# Nanobody replacements against a FAS1-like dehydratase domain

The binder, a nanobody, covers a patch of strands and adjoining loops on a FAS1-like dehydratase domain-containing protein from a Dehalococcoidia bacterium. This surface mixes hydrophobic side chains with arginines and exposed backbone. The structures and binding effects described here may be plausible, but all are computed rather than measured.

Target sequence: MSEKPIISDEFKDKTGVALELGVYEIEKGMLQKFARAIDDPNPLWETIAPPIFIVTIGGEQFGEKLITPMFQDGLLHGSTELEFFQPVRPGDKITVTGKIASIRERSRMAFVTFEISYTNQKHELVARCQQTMIAYHTEKAKND

Starting nanobody: EVQLVESGGGLVQAGGSLRLSCVASGITIGLRAMAWYRQPPGNERDWVATIANDQTVYADSVKGRFTVSRDNAKNTLYLQMNSLEPEDTATYYCWDFDNDIWGQGTLVTVSS

Here is the predicted structure of the unmutated complex.
Amino acid sequence: MSEKPIISDEFKDKTGVALELGVYEIEKGMLQKFARAIDDPNPLWETIAPPIFIVTIGGEQFGEKLITPMFQDGLLHGSTELEFFQPVRPGDKITVTGKIASIRERSRMAFVTFEISYTNQKHELVARCQQTMIAYHTEKAKND
Amino acid sequence: EVQLVESGGGLVQAGGSLRLSCVASGITIGLRAMAWYRQPPGNERDWVATIANDQTVYADSVKGRFTVSRDNAKNTLYLQMNSLEPEDTATYYCWDFDNDIWGQGTLVTVSS
């Protein structure tokens, strides 16, 4: 019985290598929209982002640059761990950087943990996220 | 001191059912990524099913026959095995992703 690798060697070789996913200017409108979405009208959110807001930025680039090229078949979301270090305010420019922190394969399963870092215009770390994605593969051996 | 202890294995006729249990200590199962693997006699350990955040996925050979679930009040992961076939004969292992810890295994023998 033959098995195809779940995660290609090119991605395994990139473990620990940081990739810039994008730079995002934080606007007051973004915070107001987020506050409405979570049904929290606290006026503080007009001048400072609720901590969890940060996870809403950079997701499209994370998906396009890391997830889609690596996980083209089946995917499960594993765990997410978040650390917050500094507040985010309108006018901040947040650089989102991602890297593969680890890859662990067990039979037809692969567990990939990403580290996503959020850094402001002063080069200060404002948040960090570790997210585990789970790929699986049940393809039967091919004829030929 | 994380431990996983499987139980519920035994001898069963083809077409029968068994429910395996994996009791965890030293961790809370919660929504953690956990899996069942099996090792048929003389073969390598192979993936059976995974549960994470209440999503489940199964190897093609067991899909529709096996169901993974968990009971967080009992800190226990289950594998319900229905319509058992002789090819399901194996030692079944519970596995926790975060700690990379296996249980001792529980033997399932399916006779024709």

Numbering is sequential along each chain, with no antibody scheme. Each trial makes replacements in the running best, initially the starting nanobody, and is compared with it.

## Trial 1: D98Q

Q: What does D98Q, which removes a negative charge from CDR3, do?

A: Computed binding stays about level, so it is not kept. The aspartate only grazes target R104, and the glutamine brushes target E81, R104 and F111. Such light contact probably leaves little to gain or lose.

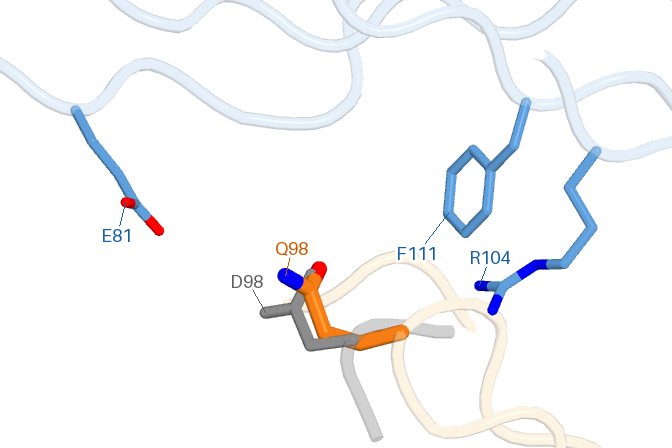
D98Q with target E81, R104 and F111, with the old side chain gray, the new one orange and target residues blue, as in all close-ups. Dashes in these pictures mark polar contacts in a single prediction; the text goes by what most predictions agree on, which may be fewer bonds.

## Trial 2: Y58R + D98T

Q: How does Y58R in CDR2 fare together with D98T in CDR3?

A: The modelled interface deteriorates, and the pair is dropped. Binder Y58 hardly reaches target T138, whereas the arginine forms a salt bridge with target D144 and a backbone hydrogen bond with K142. Binder T98 still just skims target R104. However, the pose shifts, parting binder W47 from target Y136 and breaking binder D60's hydrogen bond to target T138. These losses may outweigh the new bonds.

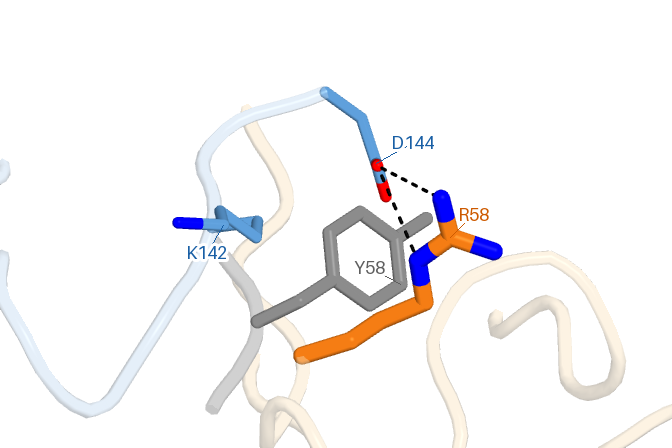
Y58R with target K142 and D144.

## Trial 3: T50L

Q: What follows from T50L in CDR2?

A: It is predicted to be harmless but no help, and is set aside. Like threonine, leucine rests against target L76 and M109, and it also reaches I134. Binder W47 gains hydrogen bonds to the backbone of target R108 and H137. The extra contacts do not explain the level result.

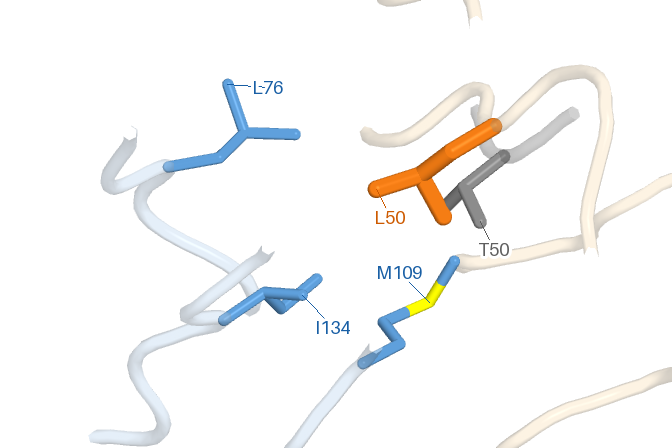
T50L with target L76, M109 and I134.

## Trial 4: F97M

Q: What happens with F97M, an aromatic-to-flexible swap in CDR3?

A: Computed binding goes up, making this the running best. Phenylalanine lies against target R104, F111 and T132. Methionine keeps the backbone hydrogen bond to R104 and settles against F111 and I134, suggesting that a flexible nonpolar chain fits this hydrophobic patch better than a rigid ring. Binder W102 also meets target R106, while binder Y37 leaves target S107 and binder W95 leaves target F111.

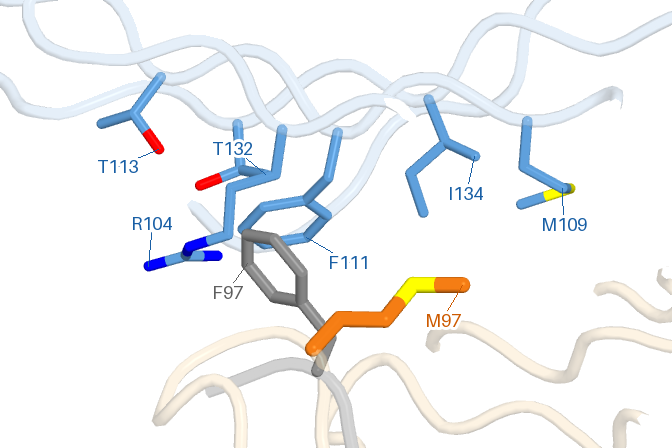
F97M with target R104, M109, F111, T132 and I134.

## Trial 5: N53Q

Q: Does lengthening a CDR2 amide with N53Q matter?

A: The modelled interface holds steady, and the running best stands. Asparagine hydrogen-bonds to the backbone of target H77 and G78, while glutamine retains only the G78 bond. Binder W47 also loses contact with target Y136. The H77 bond appears dispensable.

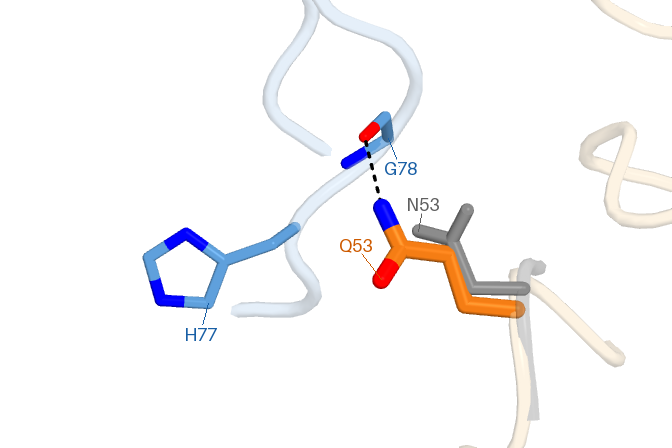
N53Q with target H77 and G78.

## Trial 6: Y58S

Q: What comes of shrinking a CDR2 side chain with Y58S?

A: The replacement is predicted to be harmless, though without benefit, and is not kept. Both tyrosine and serine make only glancing contact with target T138, so the ring probably contributes little.

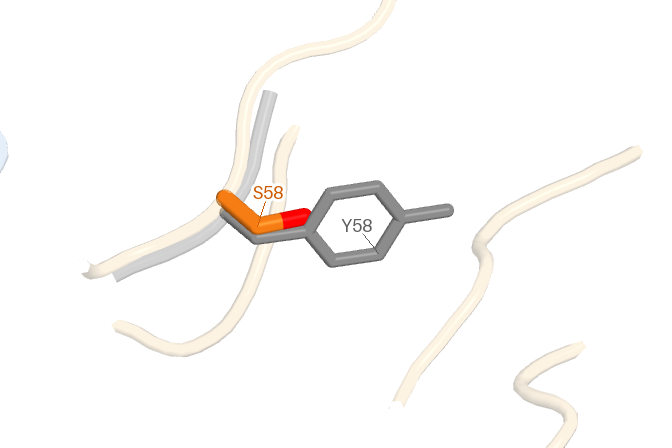
Y58S, with no target residue near enough to draw.

## Trial 7: N53Y + V57L

Q: How do two enlargements in CDR2, N53Y + V57L, turn out?

A: This is expected to be a much weaker binder and is discarded. Tyrosine trades the backbone hydrogen bonds to target H77 and G78 for one to T80, and leans on G78 and S79. Leucine keeps valine's contacts with target L76 and Y136 and adds N143. The pose moves, separating binder W47 from target Y136 and T138, and binder T50 from target M109. Added bulk may displace the nanobody, but neither replacement is isolated.

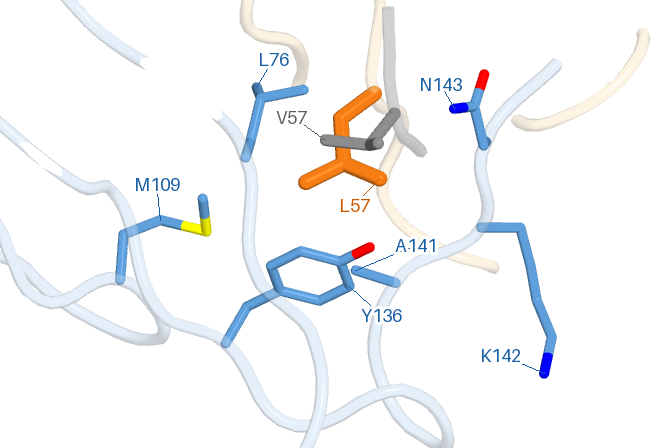
V57L with target L76, M109, Y136 and N143.

## Trial 8: Q55E + V57L

Q: What about Q55E + V57L, both in CDR2?

A: Computed binding goes down, so neither is kept. As before, binder position 55 touches target L76, and position 57 touches L76 and Y136. Binder D98 gains a hydrogen bond to target S79, but binder W47 loses Y136 and T138 on the target, and binder D60 loses a backbone bond to T138. A charge beside hydrophobic L76 could be costly, as could the larger leucine.

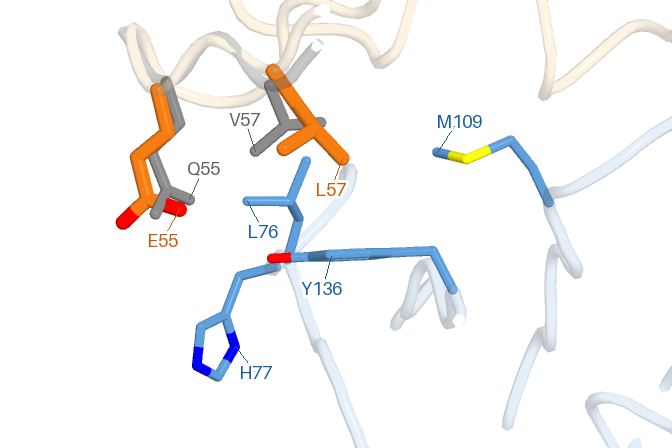
Q55E + V57L with target L76, H77, M109 and Y136.

## Trial 9: N99E

Q: What is the effect of adding a negative charge to CDR3 with N99E?

A: The modelled interface deteriorates sharply, and the replacement is dropped. Neither residue makes lasting contact with the target, so direct contacts do not explain it. The loop's shape may change: binder W95 and M97 pick up target F111 and T132 respectively, while binder W47 and D60 suffer the same losses as in trial 8.

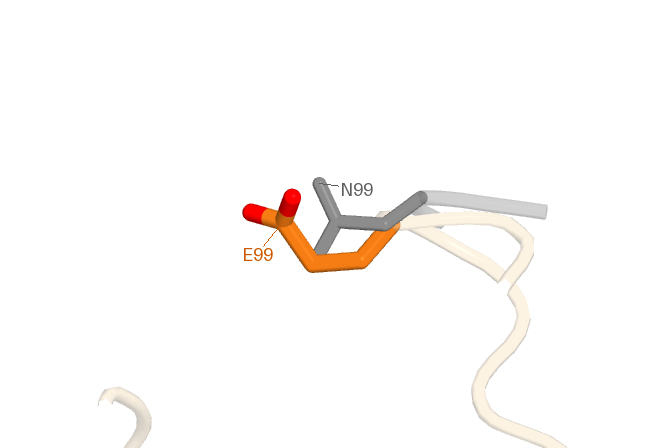
N99E, with no target residue near enough to draw.

## Trial 10: D54G + M97F

Q: What results from D54G in CDR2 plus M97F in CDR3?

A: The pair is predicted to be harmful and is rejected. Binder position 54 has no persistent target contact either way. Phenylalanine returns to target R104, F111 and T132, giving up I134, and binder W102 leaves target R106. This mirrors trial 4, although the glycine may contribute too.

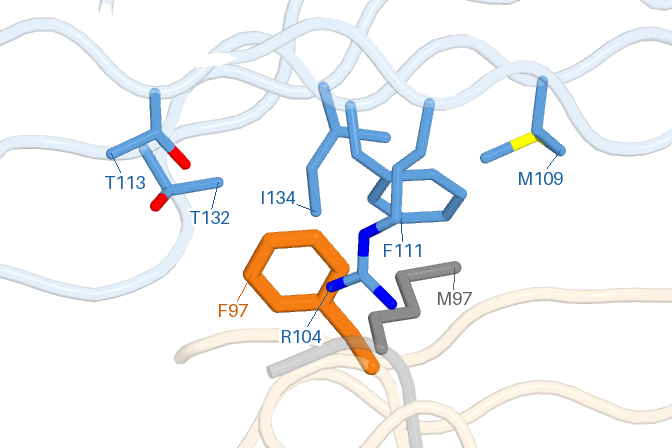
M97F with target R104, M109, F111, T132 and I134.

## Trial 11: M97V

Q: How does a short, branched side chain do in CDR3, with M97V?

A: A weaker binder is expected, so methionine stays. Valine preserves the backbone hydrogen bond to target R104 and the contact with F111, but not that with I134. Binder D100 also stops leaning on target R104. Valine seems too short to span the patch.

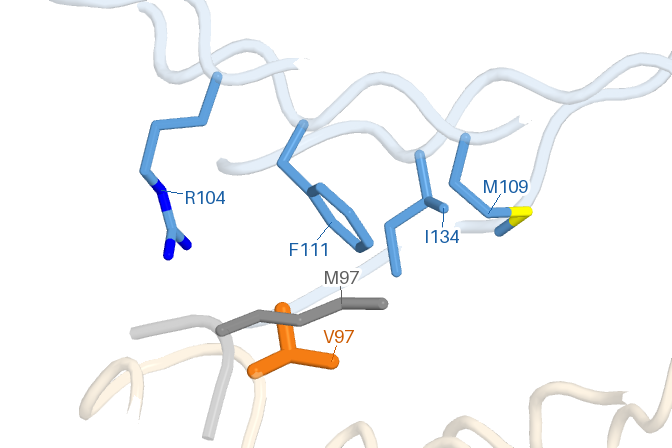
M97V with target R104, M109, F111 and I134.

## Trial 12: M97D

Q: And an acid at the same position, M97D?

A: Computed binding falls steeply, and the running best is unchanged. No reliable pose emerges, so there are no new contacts to read. Methionine sits against target F111 and I134, where burying a carboxylate would probably be costly despite the nearby R104.

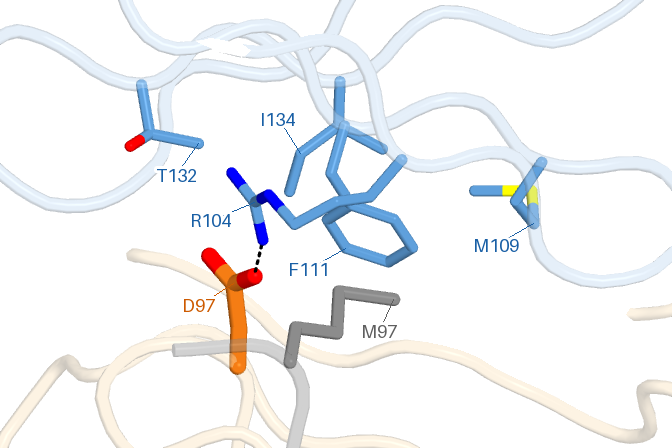
M97D with target R104, M109, F111, T132 and I134.

## Trial 13: W95Y + D98Q

Q: What does the CDR3 pair W95Y + D98Q bring?

A: The modelled interface improves, and both enter the running best. Tyrosine, like tryptophan, lies against target R106, an aromatic ring being a good partner for arginine. Glutamine adds faint contacts with target S79 and E81 to those aspartate has with R104 and F111. Binder Y37 and W47 gain contacts with target S107, while W47 loses target Y136. D98Q was neutral in trial 1, hinting that the smaller ring matters, but W95Y is never tested alone.

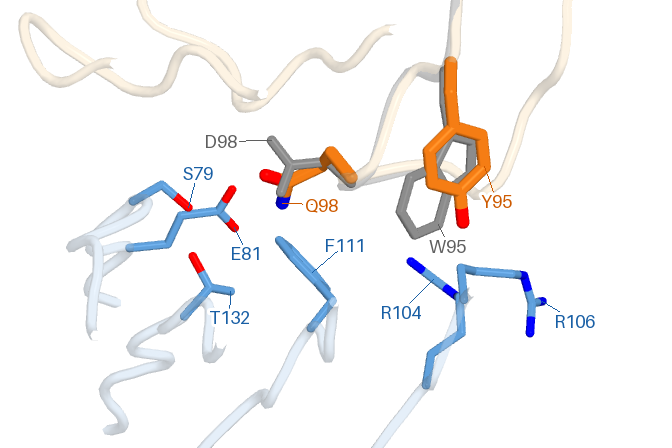
W95Y + D98Q with target S79, E81, R104, R106 and F111.

## Trial 14: T50L

Q: What does T50L do in CDR2 of the present running best?

A: It is predicted to be helpful and is carried forward. Threonine touches target L76 and M109, whereas leucine sits against M109 and Y136. Binder W47 exchanges target S107 and M109 for Y136 and a hydrogen bond to the R108 backbone, and binder Q55 reaches target H77. Leucine plausibly fills this nonpolar spot better. Since it was neutral in trial 3, its value seems to depend on the intervening CDR3 replacements.

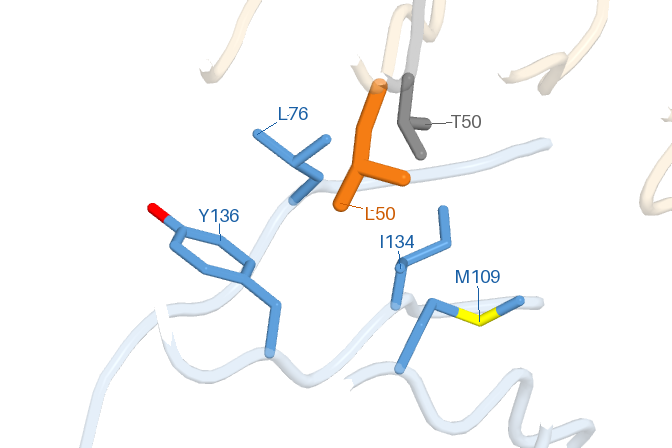
T50L with target L76, M109, I134 and Y136.

## Trial 15: M97Y

Q: How does M97Y, a ring bearing a hydroxyl, fare in CDR3?

A: It is predicted to be very harmful and is discarded. Methionine now touches target M109, F111 and I134. Tyrosine keeps F111 and the R104 backbone bond but, like phenylalanine, meets T132 instead of I134. Binder W47 loses target R108, and binder L50 loses target Y136, so the ring may unsettle the wider interface.

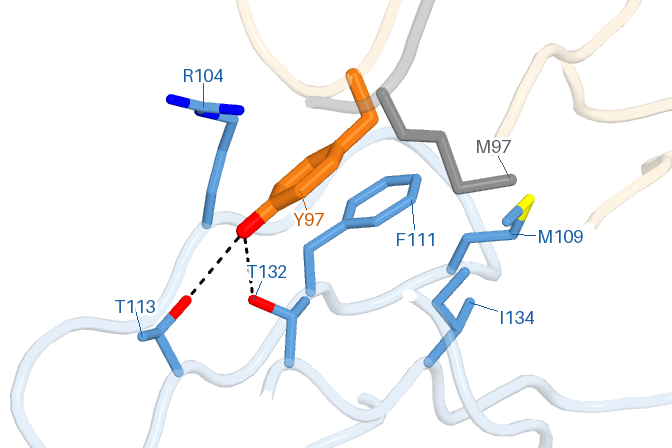
M97Y with target R104, M109, F111, T132 and I134.

## Trial 16: N53G

Q: What happens when N53G removes a CDR2 side chain?

A: Computed binding hardly moves, and asparagine stays. The hydrogen bonds to the backbone of target H77 and G78 vanish, as does binder Q55's contact with H77. Exposed bonds like these may offer little over bonding to water.

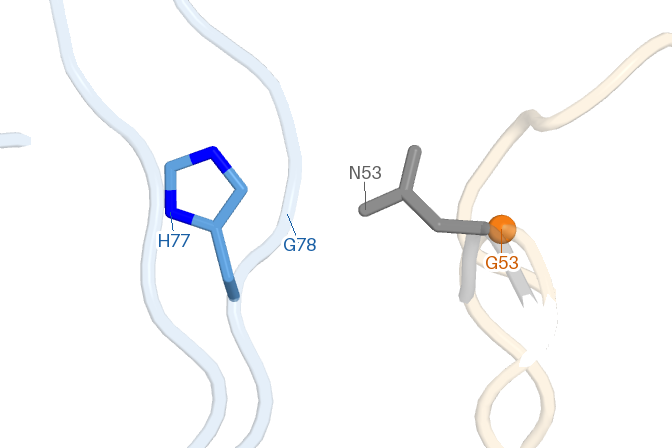
N53G with target H77 and G78.

## Trial 17: L50H + M97Y

Q: What is the result of L50H in CDR2 with M97Y in CDR3?

A: The design is expected to be a far weaker binder and is not kept. No dependable pose is found. Both replacements put polar rings where nonpolar chains met the target, at M109 and Y136 for leucine and at M109, F111 and I134 for methionine. M97Y alone was already predicted to be very harmful, so histidine's share is unknown.

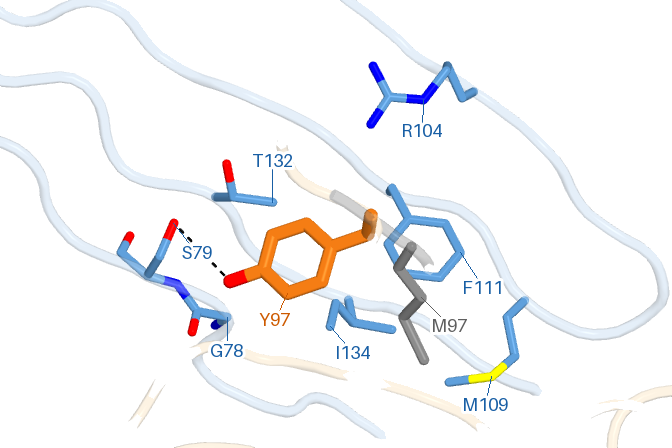
M97Y with target R104, M109, F111, I134 and neighbouring residues.

## The final design

The best design, from trial 14, carries T50L + W95Y + F97M + D98Q. It has a confidently modelled interface and is expected to be a much stronger binder than the start.

Final nanobody: EVQLVESGGGLVQAGGSLRLSCVASGITIGLRAMAWYRQPPGNERDWVALIANDQTVYADSVKGRFTVSRDNAKNTLYLQMNSLEPEDTATYYCYDMQNDIWGQGTLVTVSS

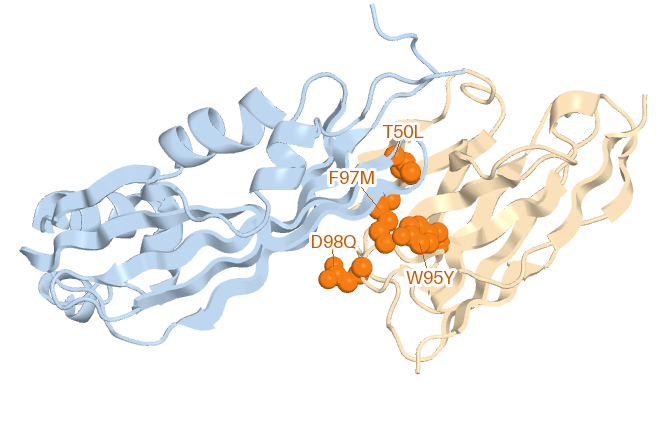
The final complex, with the target pale blue, the binder pale orange and side chains that differ from the start as orange spheres.

## What this target wants

The predictions favor nonpolar side chains over target M109, F111, I134 and Y136. At binder position 97, methionine does best, probably because it is long and flexible enough to reach I134. Leucine suits position 50 alongside the final CDR3, and tyrosine at 95, introduced with Q98, suits target R106.

Around this core, binder D46 forms a salt bridge with target R108, and binder D100 with target R104 and R106. Binder Y37 and W102 lie against target R106, binder W47 against target R108, Y136 and T138, and binder D60 bonds to target T138. None of these is replaced, so their importance is inferred from contacts alone.

Binder positions 53, 58 and 98 tolerate some change. The predictions disfavor short, charged or aromatic residues at 97, glutamate at 99, and the tested pairs containing V57L or Y58R.